The starting design is a 126-residue nanobody (VHH) that has no reliably predicted way of sitting on its target, a bacterial DUF5615 domain-containing protein. Every structure and every effect on binding here is computed, not measured.

Target sequence: MPPKLHLNEHLSPRLAGQLRQYGFDVTSTVEMNMIAVADDEQFAFAVSEQRAIVTINFSDFVALHQGYLADGQGHWGIILSTEESTATLRRRLLRLLNTLSGDNLKNQIRWLNEFK

Starting nanobody: EVQLVESGGGLVQPGGSLRLSCAASGFTFSSPSMYWVRQAPGKGLEWVATISRSGSHTDYVDSVKGRFTISRDNAKKSLYLQMNSLRAEDTAVYYCARPTGKFFLIGGGVILDYYRGQGTLVTVSS

Structure prediction before any mutation:
Amino acid sequence: MPPKLHLNEHLSPRLAGQLRQYGFDVTSTVEMNMIAVADDEQFAFAVSEQRAIVTINFSDFVALHQGYLADGQGHWGIILSTEESTATLRRRLLRLLNTLSGDNLKNQIRWLNEFK
Amino acid sequence: EVQLVESGGGLVQPGGSLRLSCAASGFTFSSPSMYWVRQAPGKGLEWVATISRSGSHTDYVDSVKGRFTISRDNAKKSLYLQMNSLRAEDTAVYYCARPTGKFFLIGGGVILDYYRGQGTLVTVSS
Repeated sequence: MPPKLHLNEHLSPRLAGQLRQYGFDVTSTVEMNMIAVADDEQFAFAVSEQRAIVTINFSDFVALHQGYLADGQGHWGIILSTEESTATLRRRLLRLLNTLSGDNLKNQIRWLNEFK
Repeated sequence: EVQLVESGGGLVQPGGSLRLSCAASGFTFSSPSMYWVRQAPGKGLEWVATISRSGSHTDYVDSVKGRFTISRDNAKKSLYLQMNSLRAEDTAVYYCARPTGKFFLIGGGVILDYYRGQGTLVTVSS
């Protein structure tokens, strides 16, 4: 099973739509009107939906990862990226989605540049 | 038992200022992000401001940006809203809000479920 994704607010909602056109299960903070929601609650939402979160916000999500594991909580993965064009993000995310399962991302942080 | 007690509301003229306070108890205050929401007469709840658990990140609805400041003091278990340059449209009951951890899906969006207090009334009138 490919991972389910949640794109945080710095990623275009068009990217979420494009990934869905390829048949993948993707939600977005912008599409869901969650831009007023702090990163901890966005991550909690992704976990509740069994989604890996995709973000460029490295430091906040590394801290959330560490806190979750220290508290004995699990999550469905954090995918970190640099700022890139929508086309570059789409290509790399499609490669990731065709390579990894949701189980491969469980409780892990992964860099999207692994999938250049 | 989660308790949130808002205070500091009152009657103020346009252009005036108020500082709202919220005393929190019954949970580890430093753990969640915190929110101010408001309800104008005859209207639904409107999100006003967000502050991260450490206080390092804040966000505001466009209509109050530059005029309102959210802050927190984790040692005092307190949340604050400094409201400057008040306008008639700011008239509302203001609530201190803490997410419950539950989410409601409506249409294409998500609504957070909140604990909130009794609220404090702010009236901006000449």

Numbering runs sequentially along each chain and follows no antibody scheme. Each step edits the working design, meaning the best binder so far, and is compared with it.

## Step 1: position 50

When threonine 50 to methionine is introduced in CDR2, the predicted complex is weaker. A short side chain with a hydroxyl gives way to a long nonpolar one, but neither version docks reliably enough for contacts to explain the loss. Thr50 stays.

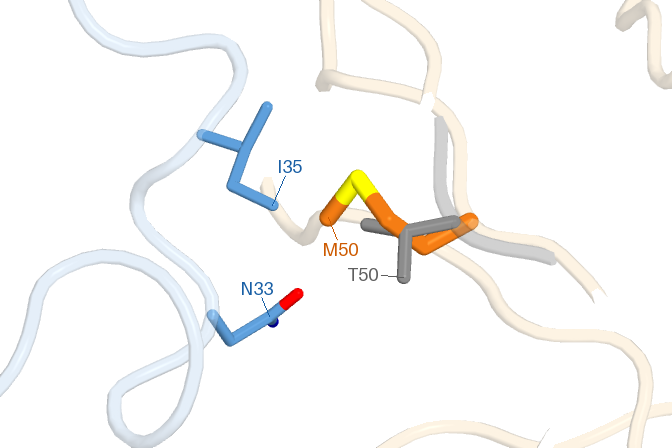
Threonine 50 to methionine near target Asn33 and Ile35, with the old binder laid onto the new pose, the old side chain gray, the new one orange and target residues blue. These views use one predicted model apiece and draw its polar contacts as dashes; the description keeps to bonds found in a majority of the models.

## Step 2: position 103

According to the structural model, phenylalanine 103 to tyrosine decreases binding. This CDR3 edit only adds a hydroxyl to the ring. With both placements uncertain, the reason for its cost is unclear, and Phe103 is kept.

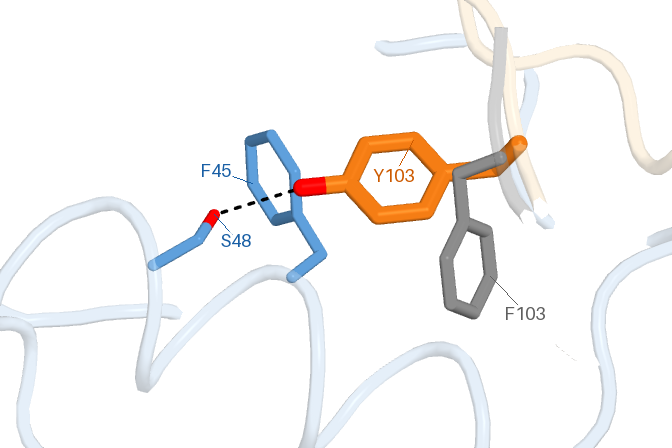
Phenylalanine 103 to tyrosine near target Phe45 and Ser48, with the old binder overlaid on the new pose.

## Step 3: positions 59, 99 and 103

The predicted affinity conferred by aspartate 59 to tyrosine, proline 99 to leucine and phenylalanine 103 to valine trails that of the working design. Together they remove a charge from CDR2, and a backbone restraint and an aromatic ring from CDR3. There are no dependable contacts to apportion the loss, and all three are dropped.

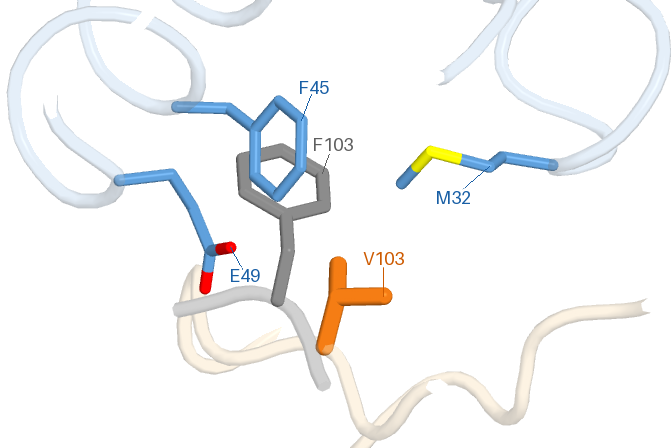
Phenylalanine 103 to valine near target Met32, Phe45 and Glu49, with the old binder overlaid on the new pose.

## Step 4: positions 103, 105 and 112

Note on phenylalanine 103 to proline, leucine 105 to lysine and leucine 112 to proline: the set weakens predicted affinity. CDR3 gives up three large hydrophobic side chains, and the prolines may distort it, though the docking is too uncertain to say. None is kept.

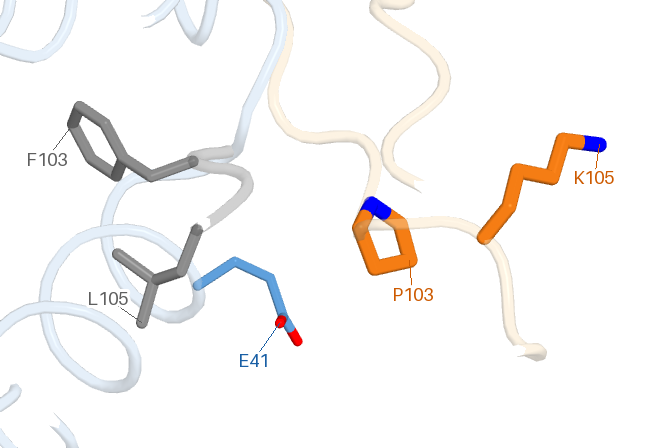
Phenylalanine 103 to proline and leucine 105 to lysine with target Glu41, the old binder overlaid on the new pose.

## Step 5: position 59

With aspartate 59 to leucine introduced, the modelled complex is about as tight as before. Binder Leu59 rests against target Ala36, whereas the working design has no settled placement. This small nonpolar contact brings no clear advantage, so Asp59 remains.

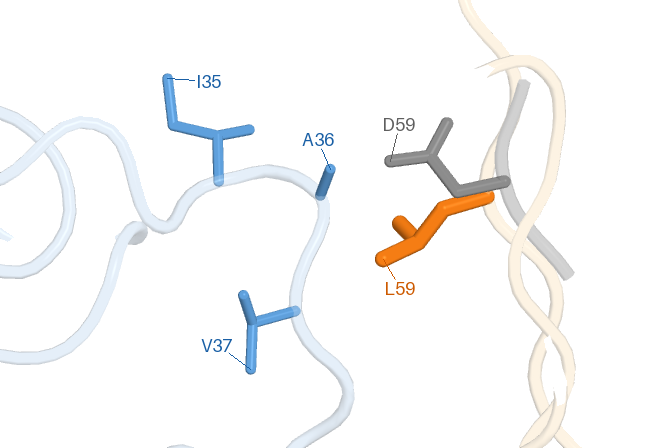
Aspartate 59 to leucine beside target Ile35, Ala36 and Val37.

## Step 6: position 108

The model indicates that glycine 108 to histidine decreases binding. Glycine may allow a CDR3 bend that histidine resists, but neither version offers trustworthy contacts to check this against. Gly108 stays.

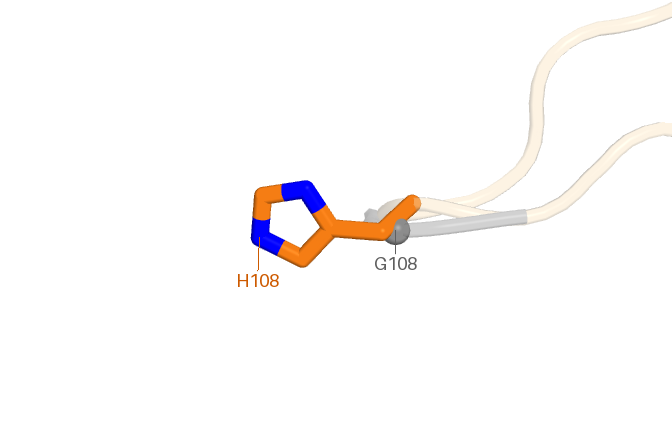
Glycine 108 to histidine, with no target residue near enough to draw.

## Step 7: position 109

The predicted affinity conferred by glycine 109 to isoleucine far exceeds that of the working design. The previously unsettled binder now takes a definite position, with Ile109 against target Met32 and Asn33, where a helix gives way to a loop. The branched side chain probably supplies nonpolar surface for the methionine and may also stiffen a glycine-rich stretch of CDR3. The edit is carried forward.

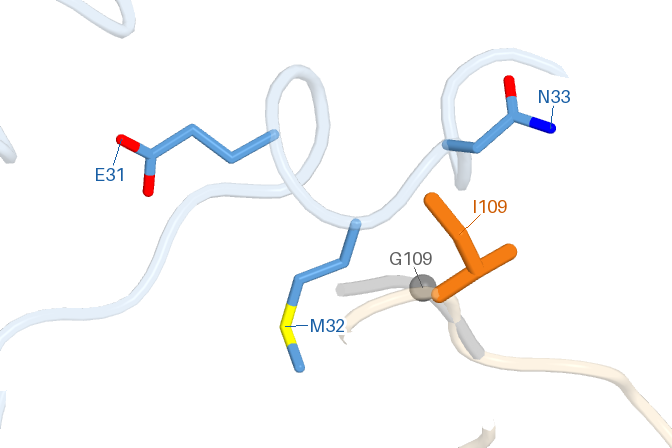
Glycine 109 to isoleucine beside target Glu31, Met32 and Asn33.

## Step 8: position 32

Note on proline 32 to histidine in CDR1: it improves predicted affinity. Both side chains only graze target Asp40, so direct contact explains little. However, binder Arg53 in CDR2 now lies against that acidic residue, suggesting that the edit helps indirectly by letting neighbouring loops adjust. His32 joins the working design.

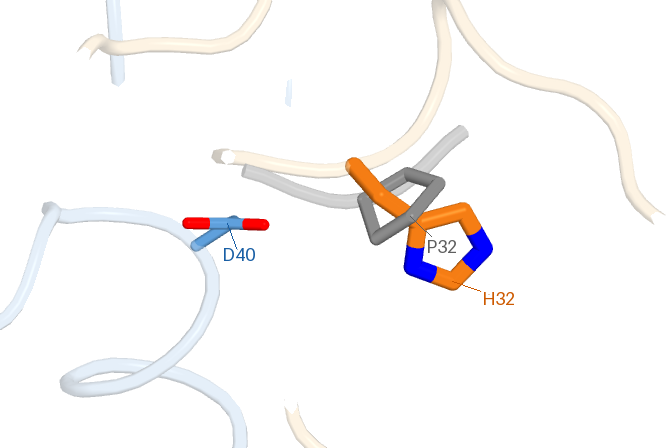
Proline 32 to histidine beside target Asp40.

## Step 9: positions 99, 103 and 109

When proline 99 to phenylalanine, phenylalanine 103 to serine and isoleucine 109 to tyrosine are introduced, the predicted complex is far weaker. Beforehand, binder Pro99 meets target Glu41, binder Phe103 covers target Ala44 and Phe45, and binder Ile109 meets target Met32 and Asn33. Afterwards there is no reliable placement. Three packing points change at once, so none can be singled out, and the set is dropped.

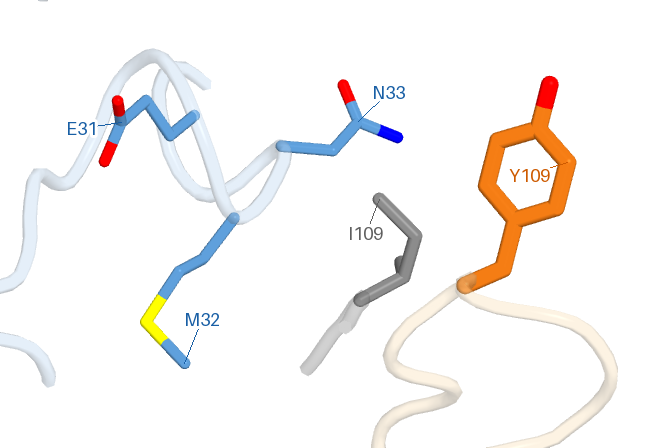
Isoleucine 109 to tyrosine near target Glu31, Met32 and Asn33, with the variant overlaid on the earlier design's pose.

## Step 10: position 109

According to the model, isoleucine 109 to arginine decreases binding. Binder Arg109 still reaches target Asn33 but loses the contact with target Met32. A charged, flexible side chain is probably a poorer partner for methionine than a compact hydrophobic one. The working design keeps Ile109.

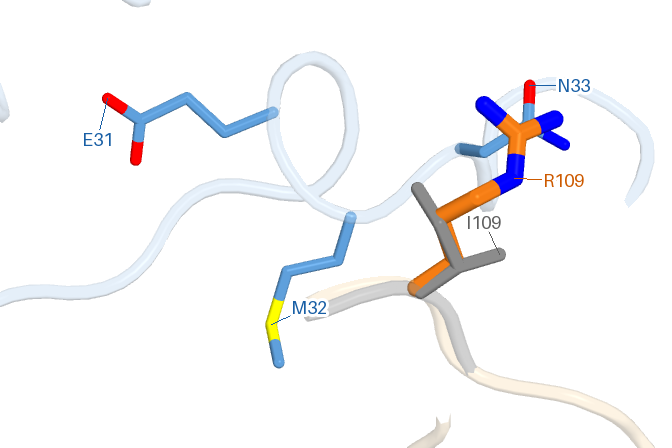
Isoleucine 109 to arginine beside target Glu31, Met32 and Asn33.

## Step 11: position 108

The computed affinity with glycine 108 to leucine falls below that of the working design. Like glycine, leucine only brushes target Glu31 and Met32, so its bulk buys no packing. Since histidine also fares worse here, the loop may depend on glycine's small size or backbone freedom. Gly108 is retained.

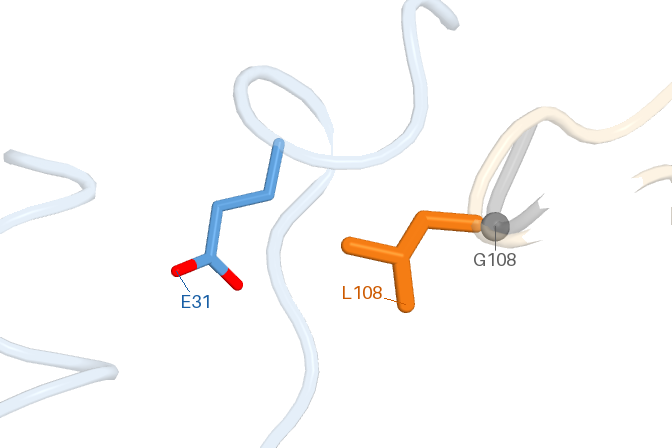
Glycine 108 to leucine beside target Glu31.

## Step 12: positions 31, 103 and 110

Note on serine 31 to histidine, phenylalanine 103 to isoleucine and valine 110 to methionine: together they greatly weaken predicted affinity. In the working design, Ser31 hardly reaches target Asp40, while Phe103 lies on target Ala44 and Phe45. Binder Val110 nestles among target Met32, Met34 and Phe45, and its backbone hydrogen bonds to that of Met32.

The variant no longer docks convincingly. The two CDR3 edits are the likelier causes, since they reshape well-packed side chains, but neither is isolated. All three are discarded.

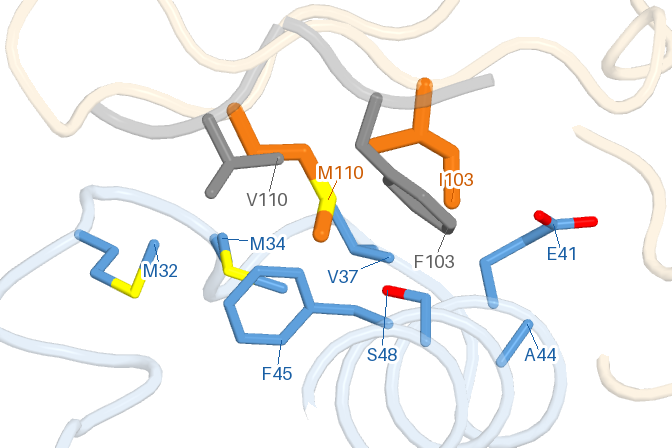
Valine 110 to methionine and phenylalanine 103 to isoleucine, with target residues including Met32, Met34, Ala44 and Phe45.

## Step 13: position 59

When aspartate 59 to threonine is introduced, the predicted strength of the complex is essentially unchanged. Binder Asp59 skims target Ile35 and Ala36, and threonine makes no consistent contact. Alongside the neutral leucine result, this suggests a peripheral position. Asp59 stays.

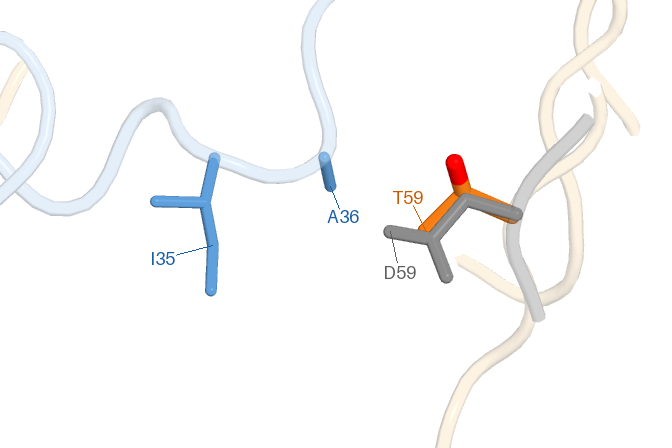
Aspartate 59 to threonine near target Ile35 and Ala36.

## Step 14: positions 105, 106 and 109

In the structural model, leucine 105 to arginine, isoleucine 106 to valine and isoleucine 109 to arginine together increase binding. Binder position 105 trades packing against target Met32 for a salt bridge with target Glu49, although it also comes near the like charge of target Arg51. Position 106 has no lasting target contact either way. Binder Arg109 again keeps target Asn33 and loses Met32.

Because arginine at 109 is unfavourable alone, the new salt bridge plausibly outweighs its cost. That remains an inference, as Arg105 is not separated from Val106. All three edits are carried forward.

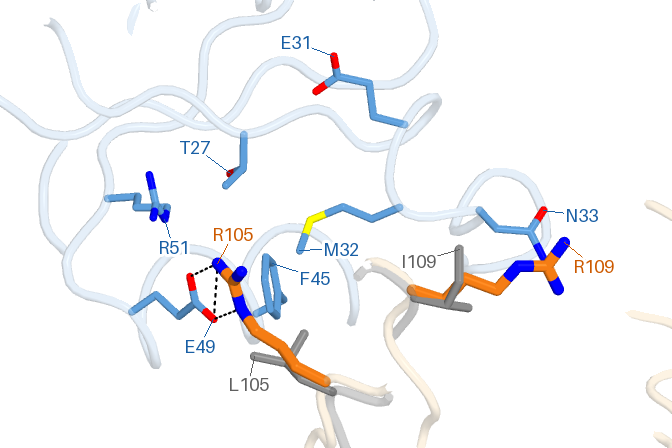
Leucine 105 to arginine and isoleucine 109 to arginine, with target residues including Met32, Asn33, Glu49 and Arg51.

## Step 15: positions 35, 99 and 112

The expected affinity conferred by tyrosine 35 to leucine, proline 99 to histidine and leucine 112 to arginine falls far short of the working design's. Binder Leu35 lacks the hydrogen bond that tyrosine makes to the backbone of target Ala38. Binder His99 keeps the contact with target Glu41 and adds a hydrogen bond to Asp40. At position 112, leucine lies against target Val37 and Glu41, whereas arginine lies against Met34 and Val37.

The effects spread. Binder Phe103 gains contact with target Glu41, but Arg109 leaves target Asn33, and Val110 loses both its backbone bond to target Met32 and its packing against Met34. The new contacts apparently cannot make up for the lost ones, and the set is dropped.

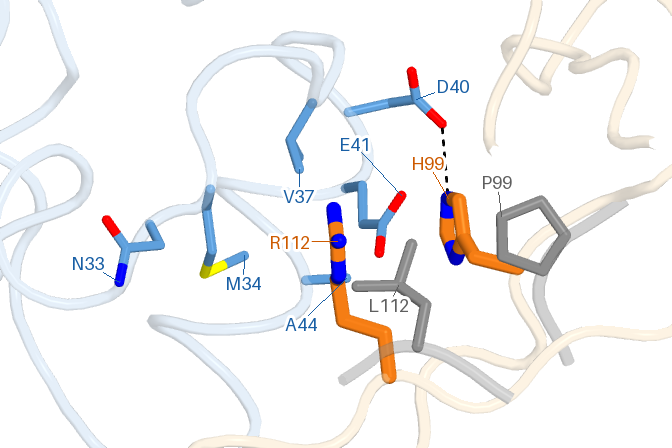
Leucine 112 to arginine and proline 99 to histidine, with target residues including Met34, Val37, Asp40 and Glu41.

## Step 16: position 99

Note on proline 99 to tyrosine: it sharply weakens predicted affinity. Proline sits against target Glu41, and with tyrosine the binder's placement becomes uncertain. A compact, rigid residue may be needed to shape the base of CDR3 or simply to fit there. This agrees with the losses in the sets containing leucine, phenylalanine or histidine at this position. Pro99 is kept.

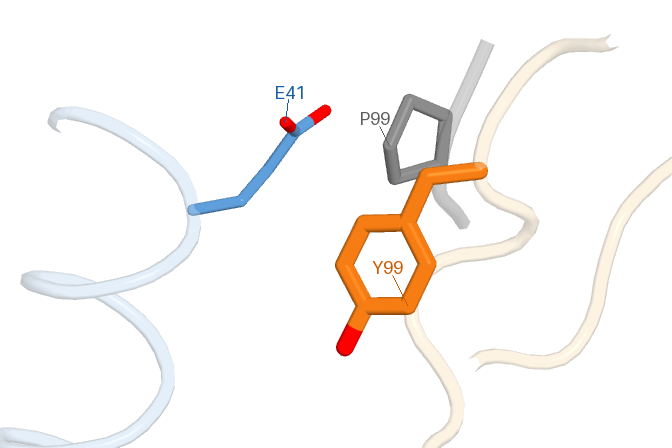
Proline 99 to tyrosine beside target Glu41.

## Step 17: positions 103, 108 and 110

When phenylalanine 103 to methionine, glycine 108 to tyrosine and valine 110 to serine are introduced, the modelled complex is far weaker. The edits remove the ring that covers target Ala44 and Phe45, add bulk where glycine skims target Glu31 and Met32, and put a polar group where valine meets target Met32, Met34 and Phe45. No dependable docking remains. Any of the three could contribute, and none is kept.

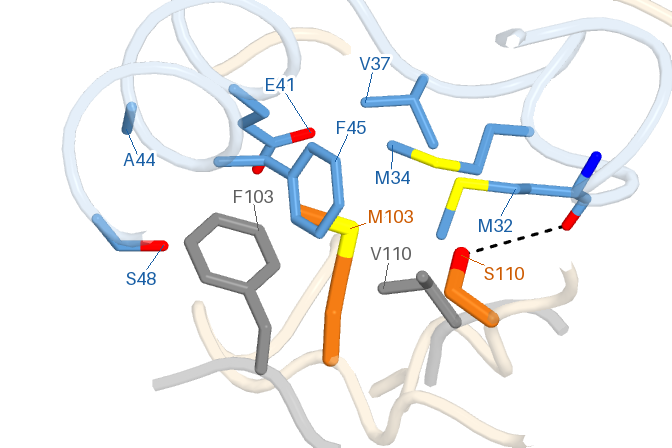
Valine 110 to serine and phenylalanine 103 to methionine, with target residues including Met32, Met34, Ala44 and Phe45.

## The final design

The best design overall comes from step 14. It differs from the start by proline 32 to histidine, leucine 105 to arginine, isoleucine 106 to valine and glycine 109 to arginine. Its predicted binding is far better than the start's, and its interface is modelled with confidence.

Final sequence: EVQLVESGGGLVQPGGSLRLSCAASGFTFSSHSMYWVRQAPGKGLEWVATISRSGSHTDYVDSVKGRFTISRDNAKKSLYLQMNSLRAEDTAVYYCARPTGKFFRVGGRVILDYYRGQGTLVTVSS

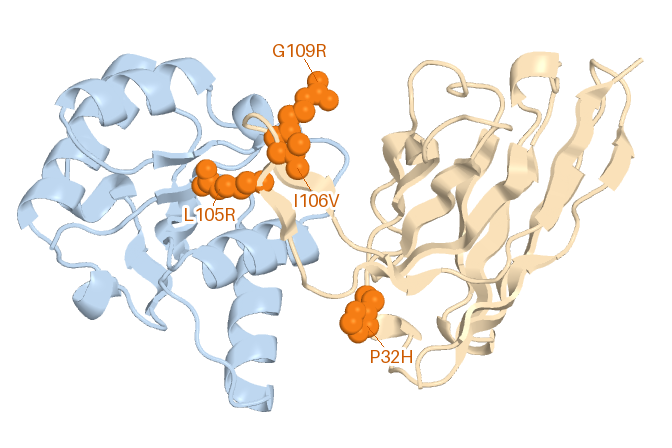
The whole final complex, with the target pale blue, the binder pale orange and side chains that differ from the start as orange spheres.

## What this target wants

The predictions favor a CDR3 that covers the target's nonpolar patch with closely fitting side chains. Binder Phe103 lies on target Ala44 and Phe45. Binder Val110 sits among target Met32, Met34 and Phe45, secured by a backbone hydrogen bond. Binder Leu112 meets target Val37 and Glu41, and the compact Pro99 also meets that glutamate. At binder position 109, isoleucine is strongly preferred to glycine and also beats arginine in a direct comparison. Arginine there comes out ahead only alongside Val106 and Arg105, whose positive charge pairs with target Glu49.

Around this core, the modelled support is largely polar. Binder Tyr35 and Thr50 hydrogen bond to the target backbone at Ala38 and Ala36 respectively, and binder Ser33 bonds to target Asp40. Binder Arg53 lies against target Asp40 and Leu64, and framework Trp47 against target Ala36. Histidine is favored over proline at binder position 32, probably indirectly, while leucine or threonine at 59 makes little difference.

The predictions argue against bulk at binder positions 99 and 108, against methionine at 50 and tyrosine at 103 (both tried only on the starting design), and against replacing several CDR3 packing residues together. They favor keeping the hydrophobic core and its backbone hydrogen bonds intact while adding complementary charge at its edge.